# An antibody Fv against primosomal replication protein N

Target, primosomal replication protein N from Alcaligenaceae: MNRVQLRLLLSEVQPLRYTPAGLSVLDLVLRHQSEVIEAAHPRQLDFELEARAIGEVAEALSRLELGSFIEVEGFLNSTRKDSRRLILHIQRFTVVASNSIIV

Starting Fv: VH: QVQLVESGPALVKPTQTLTLTCSFSGFSLSTAAVTPSWIRQPPGKALEWLALIYWKDNAAYSSSLKTRLTISKDTSKSQVVLTMTNMDPVDTATYYCARAVFDYEDGYYYFDLWGRGTLVTVSS VL: QPVLTQPPSASGTPGQRVTISCSGSSSIIDYRGVSWYQQVPGTAPKLLIYGDDDRASGVPDRFSGSKSATSASLAISGLQSEDEADYYCAAYGFRGTYGYVFGGGTKLTVL

Folding the sequences together gives this model.
């Protein structure tokens, strides 16, 4: 099982690129902020994450404005063979209105 | 059988616009398999990437030179054209046409085919 | 800003093994793979190695590549007089810059 679900801020987007077969590819940087409980202690999370999308998902993401909030589903893989750097492959997303904080 | 050949002026005066043409043979410019690119090399100096154009006509440019560069293609003539405005003696270089490869599966990016290059001298 | 650093020169005698290094940040070296180009003076560059260690078609197996997180190396075994050339590493970088970056080149002399 390799499934990741995150609510993320669209921080950086590279221009669309294409494979020789014509497949759209988009590289992005996304930002995550949340609070979780770990070992009975509240912990603030704030980190950046490299992401990639292909095909129709890439094209749709390329039309979003920076600073958009999205909820994504995808999987983790290395950036390339034999690398320890991870990248999130986005398989689908939805645009969310805001990251409401009602506690 | 696949070839790239650069053509254009050998001499350009300062402030003039340079226009270079890359002619492709052995394949069509209307396929995604071809990503024409331009790279230059000043005499005795390192290679510098300039621009590329995808089969859907979107382009990418060197960030330091993007305001001076335009790349376009004419599929009916099997040609790719680079225009560089406001030439200066520091732009004297050999200009190469090349084919870029982007291997999505392994994530590699490299230039597997190069033209012979054309020397452009910018001098009054 | 990503920078690929190579020694300006290297030398060896016929039959020896020579290595040429290429250093940079992991965001360049460990991102889209490192490629190596050979340029004989007065000619166009020729692809030798792509994806860190894959040989281009027609390149002898005495040319090999390797990498770590911040460094790549080109090795030439059984050095021959025709190997005298300039050698460039190159890579595509994402963070801090975009586009293709070449190293400064290494002039290899065969003594």
């Amino acid at each position: 099982m390799n499934r990741v679900q995150l609510r993320l801020l669209l921080s950086e987007v590279q221009p669309l690129r294409y494979t020789p077969a014509g497949l759209s590819v988009l590289d992005l940087v996304l930002r995550h902020q949340s609070e979780v409980i770990e070992a009975a202690h509240p912990r603030q999370l704030d980190f950046e994450l490299e992401a990639r999308a292909i095909g129709e998902v890439a094209e749709a993401l390329s039309r979003l404005e920076l600073g958009s909030f999205i909820e994504v589903e995808g999987f983790l893989n290395s950036t390339r063979k034999d690398s320890r750097r991870l990248i999130l492959h986005i398989q689908r997303f939805t645009v969310v209105a805001s990251n409401s904080i009602i506690v | 059988q696949v070839q790239l050949v650069e053509s254009g002026p050998a001499l350009v005066k300062p402030t003039q616009t340079l226009t270079l043409t890359c002619s492709f043979s052995g394949f069509s410019l209307s396929t995604a398999a071809v990503t024409p690119s331009w790279i230059r090399q000043p005499p005795g100096k390192a290679l510098e990437w300039l621009a590329l154009i995808y089969w859907k006509d979107n382009a990418a440019y060197s960030s330091s030179l993007k305001t001076r560069l335009t790349i376009s293609k004419d599929t009916s003539k099997s040609q790719v054209v680079l225009t560089m405005t406001n030439m200066d003696p520091v732009d004297t270089a050999t200009y190469y046409c090349a084919r870029a490869v982007f291997d999505y599966e392994d994530g590699y990016y490299y230039f597997d085919l190069w033209g012979r290059g054309t020397l452009v001298t910018v001098s009054s | 800003q990503p920078v690929l650093t190579q020694p300006p020169s290297a030398s060896g005698t016929p039959g020896q093994r020579v290595t040429i290094s290429c250093s940079g940040s992991s965001s360049i070296i460990d991102y889209r793979g490192v490629s190596w180009y050979q340029q004989v003076p007065g000619t166009a560059p020729k692809l030798l190695i792509y994806g860190d260690d894959d040989r281009a078609s027609g390149v002898p197996d005495r040319f090999s590549g390797s990498k770590s997180a911040t460094s790549a190396s080109l090795a030439i075994s059984g050095l021959q007089s025709e190997d005298e050339a300039d050698y460039y590493c190159a890579a595509y970088g994402f963070r801090g810059t975009y586009g293709y970056v070449f190293g400064g080149g290494t002039k290899l002399t065969v003594l």

Binder residues are marked HC (heavy chain) or LC (light chain), and unmarked residues belong to the target. Numbering is sequential along each chain.

Initially, the HC loops covered Arg17 to Gly22 and the hydrophobic pair Val25 and Ile54. The LC faced strands bearing Glu12, Asp27 and Glu48, and a loop carrying Arg80 and Arg85. All structures and effects came from comparing computed models, and none was measured. Each mutant was built on and compared with the baseline, the best design at that point.

## CDR-L3 and the acidic strands

Predicted binding under LC Arg95→Asp was impaired. The arginine had formed salt bridges with Glu12 and Glu48 and rested against Val29. The mutant could not be placed reliably, so repulsion from those glutamates was only an inference.

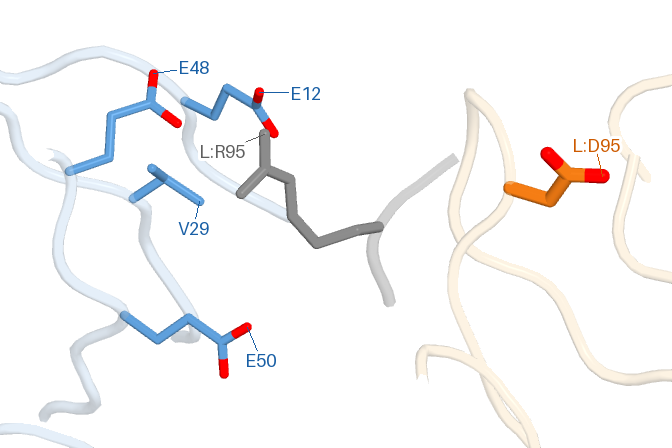
LC Arg95→Asp laid onto the baseline pose near Glu12, Val29 and Glu48, with the old side chain gray, the new one orange and target residues blue. Only one of the repeated predictions is pictured each time, with dashes for its possible hydrogen bonds; the discussion ignores those that don't recur across predictions.

The LC Arg95→Glu mutant's computed affinity was also lower than the baseline's. Its pose was again uncertain, but a setback with both acids suggested that charge mattered more than reach.

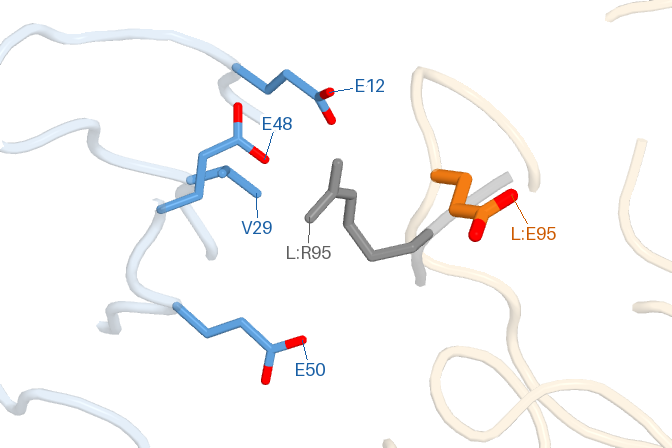
LC Arg95→Glu with Glu12, Val29, Glu48 and Glu50.

## CDR-H3 around Arg17 and Val25

Following HC Tyr104→Glu, modelled binding was essentially unaltered. Glutamate kept the ring's contact with Thr19 but not those with Val25 and Ile54, and HC Phe102 also left Val25. That packing appeared dispensable or compensated, and the baseline stood.

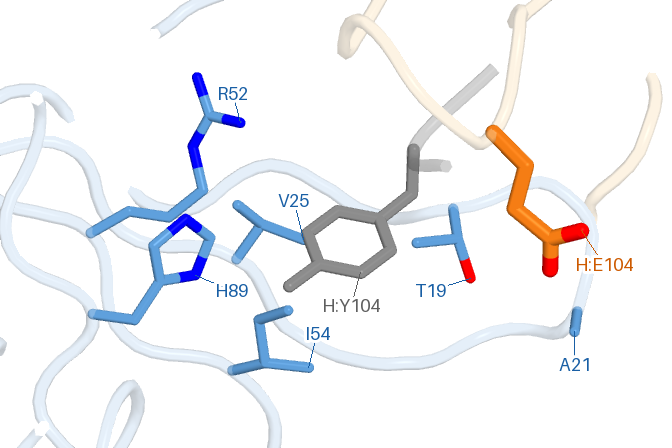
HC Tyr104→Glu beside Thr19, Val25 and Ile54.

With HC Tyr104→Asp/HC Gly107→Tyr/LC Gly93→Val, binding was expected to improve, and this mutant became the baseline. HC Asp104 made no stable contact, but HC Tyr107 took over Thr19, Val25 and Ile54, reached Arg52 and hydrogen-bonded to Arg17 through its backbone. LC Val93 only grazed Gln14, and HC Ala33 lost its backbone bond to Pro20. The relocated ring may have covered the hydrophobic patch better, although no replacement was tested alone.

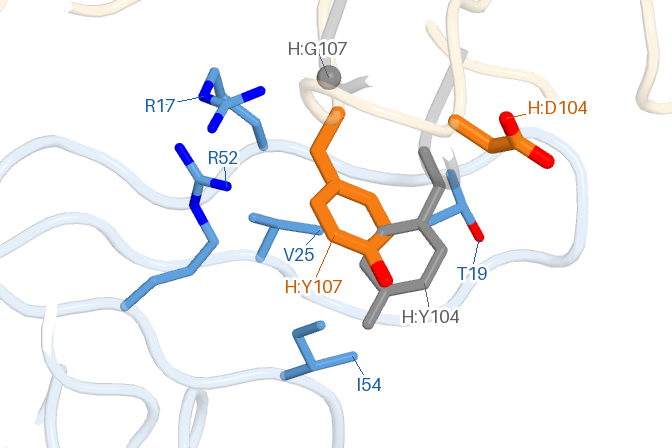
HC Gly107→Tyr/HC Tyr104→Asp near Arg17, Val25, Arg52 and Ile54, with the old binder laid onto the new pose.

Where HC Tyr109→Glu was made, predicted affinity climbed sharply, and the replacement was kept. A hydrogen bond to the Tyr18 backbone gave way to a salt bridge with Arg17, while HC Phe102 regained Arg17 and HC Asp104 settled against Thr19 and Pro20. Pairing the arginine with an acid plausibly drove the gain.

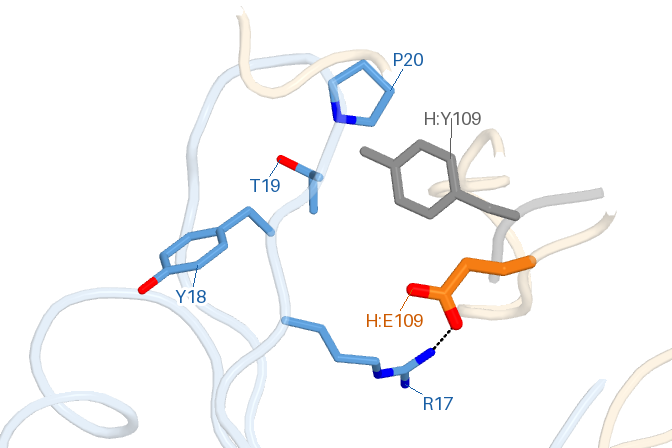
HC Tyr109→Glu with Arg17, Tyr18, Thr19 and Pro20.

## Aromatic and charged contacts across both chains

Swapping in HC Phe102→Ile/LC Phe94→Glu left a weaker predicted binder. Isoleucine held Pro20 but gave up Arg17, Thr19 and Val25. LC Glu94 gained a salt bridge with Arg85, yet lost the ring's packing and sat near the like-charged Glu50. The bridge from HC Glu109 to Arg17 also disappeared, leaving several possible causes.

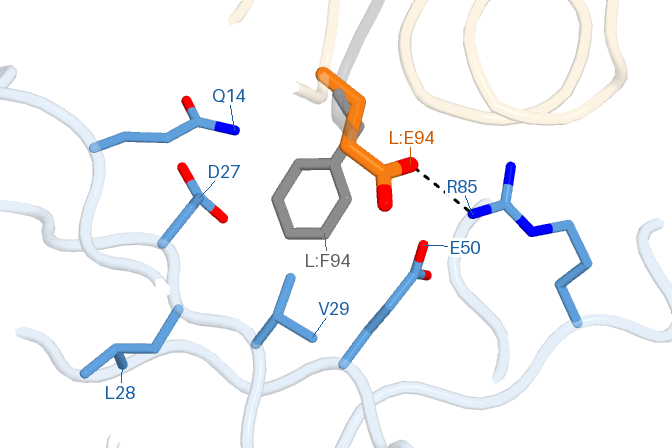
LC Phe94→Glu among Gln14, Val29, Glu50 and Arg85.

Under LC Tyr31→Val, computed binding was impaired. The tyrosine had hydrogen-bonded to Asp27, whereas valine lay against Arg85. A short, branched side chain probably filled this space less well than a ring.

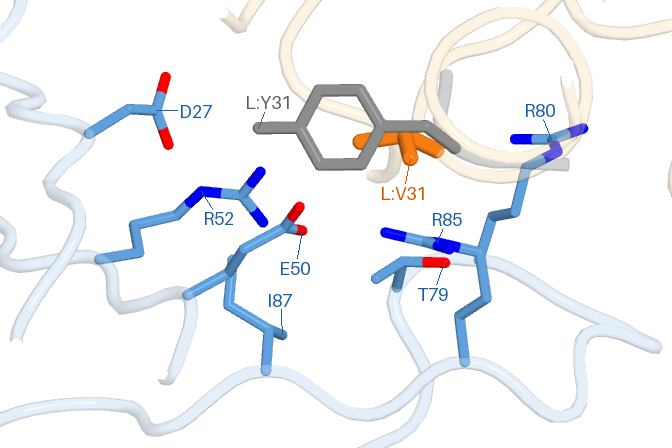
LC Tyr31→Val with Asp27, Glu50, Arg85 and Ile87.

The LC Arg32→Tyr mutant's modelled affinity seemed about equal to the baseline's, and it was not adopted. Arginine had bridged to Asp27 while lying near the positive Arg17 and Arg52. Tyrosine hydrogen-bonded to Asp27, and LC Tyr31 lost its own bond there. Reduced repulsion may have balanced these losses.

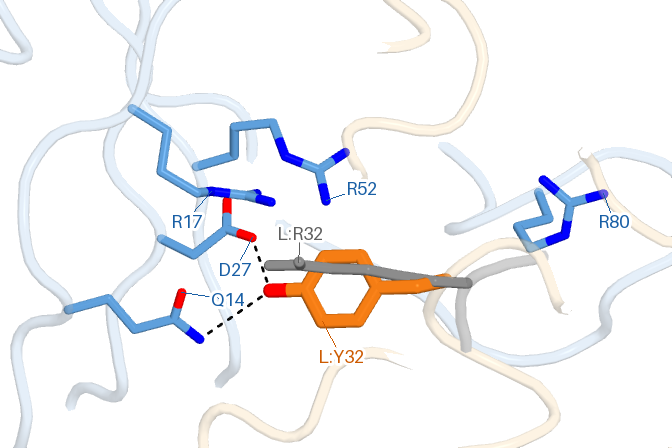
LC Arg32→Tyr near Arg17, Asp27 and Arg52.

Following HC Lys56→Phe/LC Tyr98→Phe, predicted binding was greatly reduced. HC Phe56 retained Tyr18 and added Gly22, while LC Phe98 still met Gln14 and Pro15. Nearby, HC Trp55 came off Tyr18, and HC Asn58 traded a hydrogen bond to the Leu16 backbone for one to Tyr18. These modest shifts did not explain so large a drop.

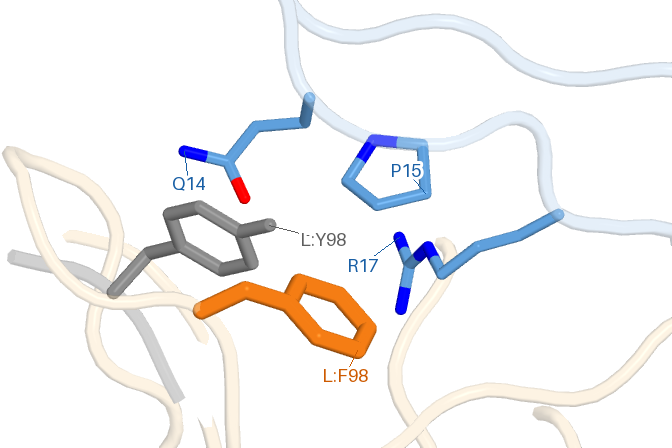
LC Tyr98→Phe beside Gln14, Pro15 and Arg17.

With HC Asp106→Lys/LC Phe94→Trp/LC Tyr98→Gln, binding was expected to be compromised. HC Lys106 lost contact with Arg80, as might happen between like charges, and LC Gln98 gave up the ring's packing against Gln14 and Pro15. LC Trp94 kept most of the old contacts, but LC Gly96 lost its backbone bond to Glu12. The individual costs could not be separated.

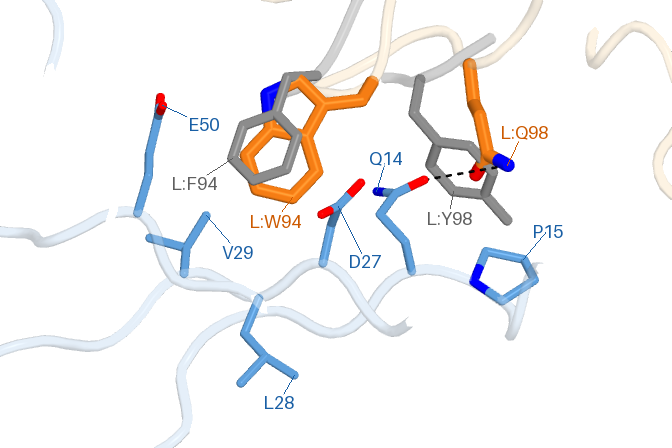
LC Phe94→Trp/LC Tyr98→Gln with Gln14, Pro15, Val29 and Glu50.

Where HC Tyr107→Arg was made, computed affinity slipped. The backbone bond to Arg17 and the contact with Arg52 survived, but packing against Val25 and Ile54 vanished. A hydrophobic patch flanked by arginines apparently suited a ring better than another positive charge.

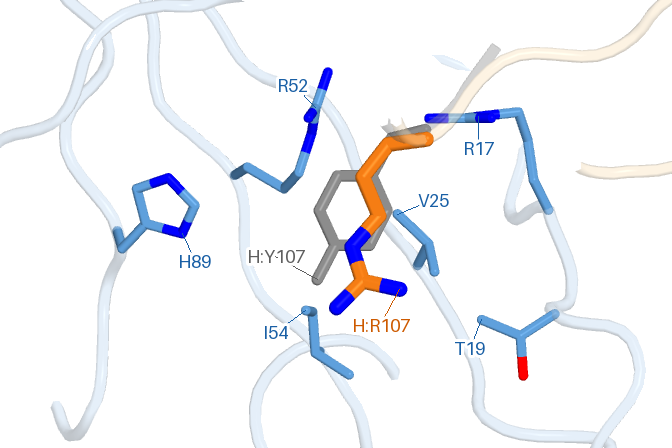
HC Tyr107→Arg among Arg17, Val25, Arg52 and Ile54.

## CDR-L1 and the Arg80 loop

Swapping in LC Asp30→Gly made the Fv a weaker binder in the model. Aspartate had hydrogen-bonded to Ser83, leaned on Arg85 and bonded to Thr79 through its backbone. Glycine offered only a backbone bond to Ser83, suggesting that the acid helped anchor this basic loop.

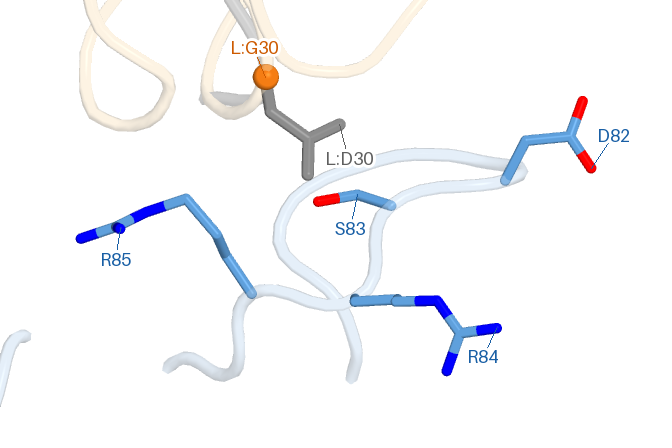
LC Asp30→Gly beside Asp82, Ser83, Arg84 and Arg85.

Predicted binding under LC Tyr31→Phe/LC Arg32→Gly was improved, giving a new baseline. Lacking the hydroxyl that had bonded to Asp27, LC Phe31 nestled against Glu50, Thr79 and Ile87 and made a backbone bond to Thr79. LC Gly32 merely brushed Arg80, shedding both the Asp27 bridge and the charge near Arg17 and Arg52. LC Arg95 also lost its Glu12 bridge. Better packing, less repulsion or both may have outweighed the lost bonds.

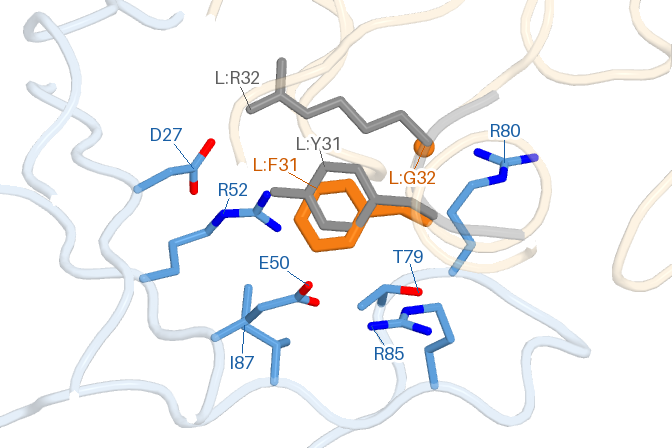
LC Tyr31→Phe/LC Arg32→Gly with Asp27, Glu50, Thr79, Arg80 and Ile87.

## The Pro20 turn and the acidic strands

The HC Ala32→Pro/HC Ala33→Gly mutant's computed affinity roughly matched that of the baseline, which was retained. Both positions only skimmed the turn around Pro20 before and after, so little seemed at stake.

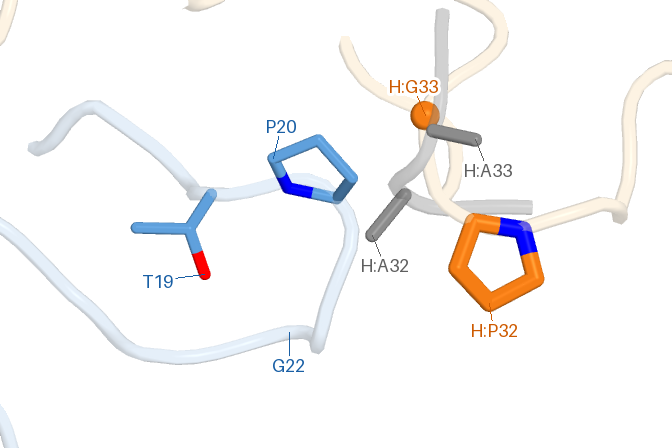
HC Ala32→Pro/HC Ala33→Gly near Thr19, Pro20 and Gly22.

Following HC Ala32→Pro alone, predicted binding was practically unchanged. Proline sat more closely against Pro20 and Gly22, but this brought no evident benefit and was not carried forward.

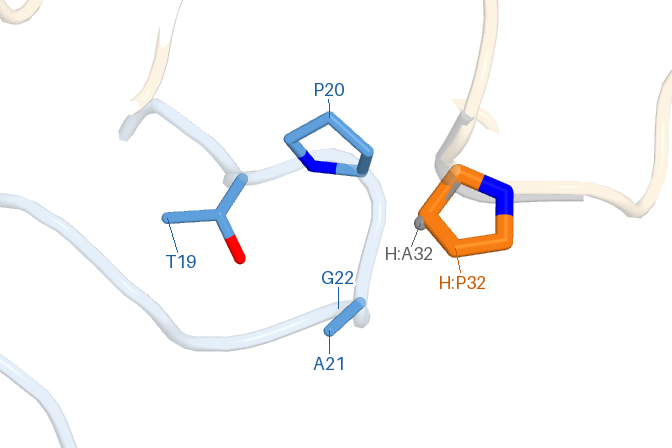
HC Ala32→Pro with Thr19, Pro20, Ala21 and Gly22.

With HC Phe102→Arg/LC Arg95→Lys, binding was expected to stay about the same, and the baseline stood. Lysine preserved the salt bridges with Glu48 and Glu50, consistent with a preference for positive charge there. HC Arg102 exchanged some ring packing for hydrogen bonds to the Tyr18 and Thr19 backbone, while HC Asp103 and HC Glu105 gained bridges to Arg80. Gains and losses may have cancelled.

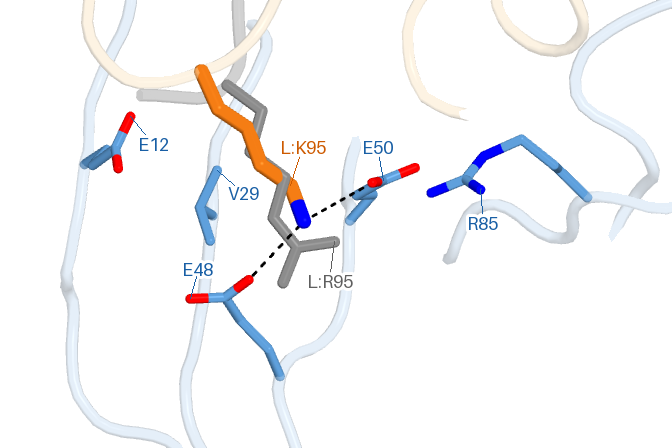
LC Arg95→Lys among Val29, Glu48, Glu50 and Arg85.

Where HC Ala33→Gly was made alone, modelled affinity was preserved. Either residue made only glancing contact with Pro20, so the methyl group appeared unimportant, and the baseline kept its alanine.

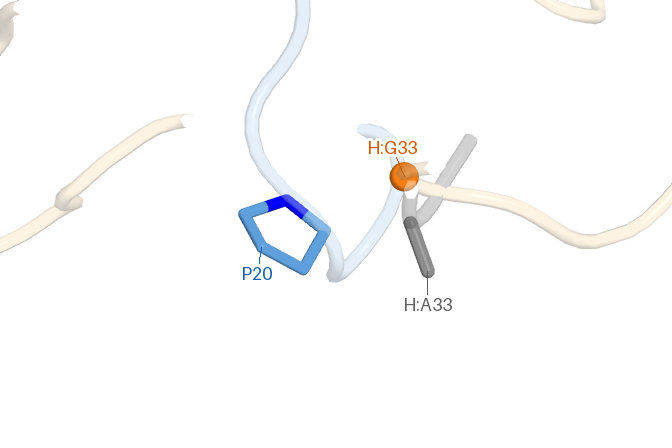
HC Ala33→Gly beside Pro20.

## The whole interface

The best design combined HC Tyr104→Asp/HC Gly107→Tyr/HC Tyr109→Glu with LC Tyr31→Phe/LC Arg32→Gly/LC Gly93→Val. It was predicted to bind far better than the starting Fv, through a confidently modelled interface.

Final Fv: VH: QVQLVESGPALVKPTQTLTLTCSFSGFSLSTAAVTPSWIRQPPGKALEWLALIYWKDNAAYSSSLKTRLTISKDTSKSQVVLTMTNMDPVDTATYYCARAVFDDEDYYEYFDLWGRGTLVTVSS VL: QPVLTQPPSASGTPGQRVTISCSGSSSIIDFGGVSWYQQVPGTAPKLLIYGDDDRASGVPDRFSGSKSATSASLAISGLQSEDEADYYCAAYVFRGTYGYVFGGGTKLTVL

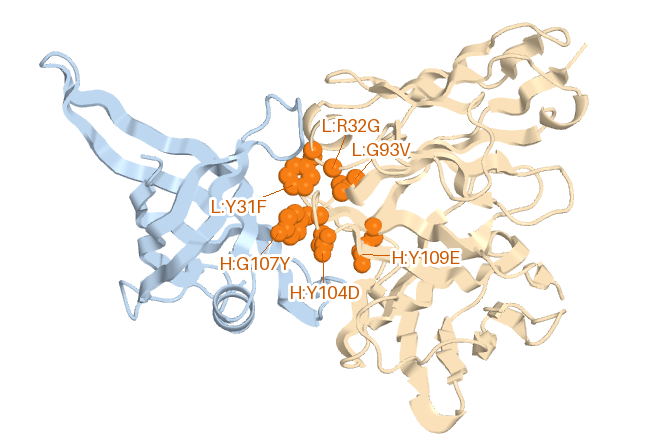
The final complex, with the target pale blue, the binder pale orange and side chains that differ from the start as orange spheres.

On the HC, the predictions favored tyrosine at position 107 over Val25 and Ile54, and glutamate at 109. That glutamate gave the largest gain, although its Arg17 bridge was not among the final contacts. On the LC, they favored aspartate at 30 against Ser83 and Arg85, phenylalanine at 31 paired with glycine at 32, and a positive side chain at 95 facing Glu48 and Glu50.

Mutants with several replacements gave less direct support for keeping HC Lys56, HC Asp106, LC Phe94 and LC Tyr98, while HC 32 and HC 33 tolerated the changes tried. The predictions argued against acids at LC 95, arginine at HC 107, glycine at LC 30, valine at LC 31 and, most strongly, phenylalanines at HC 56 and LC 98 together.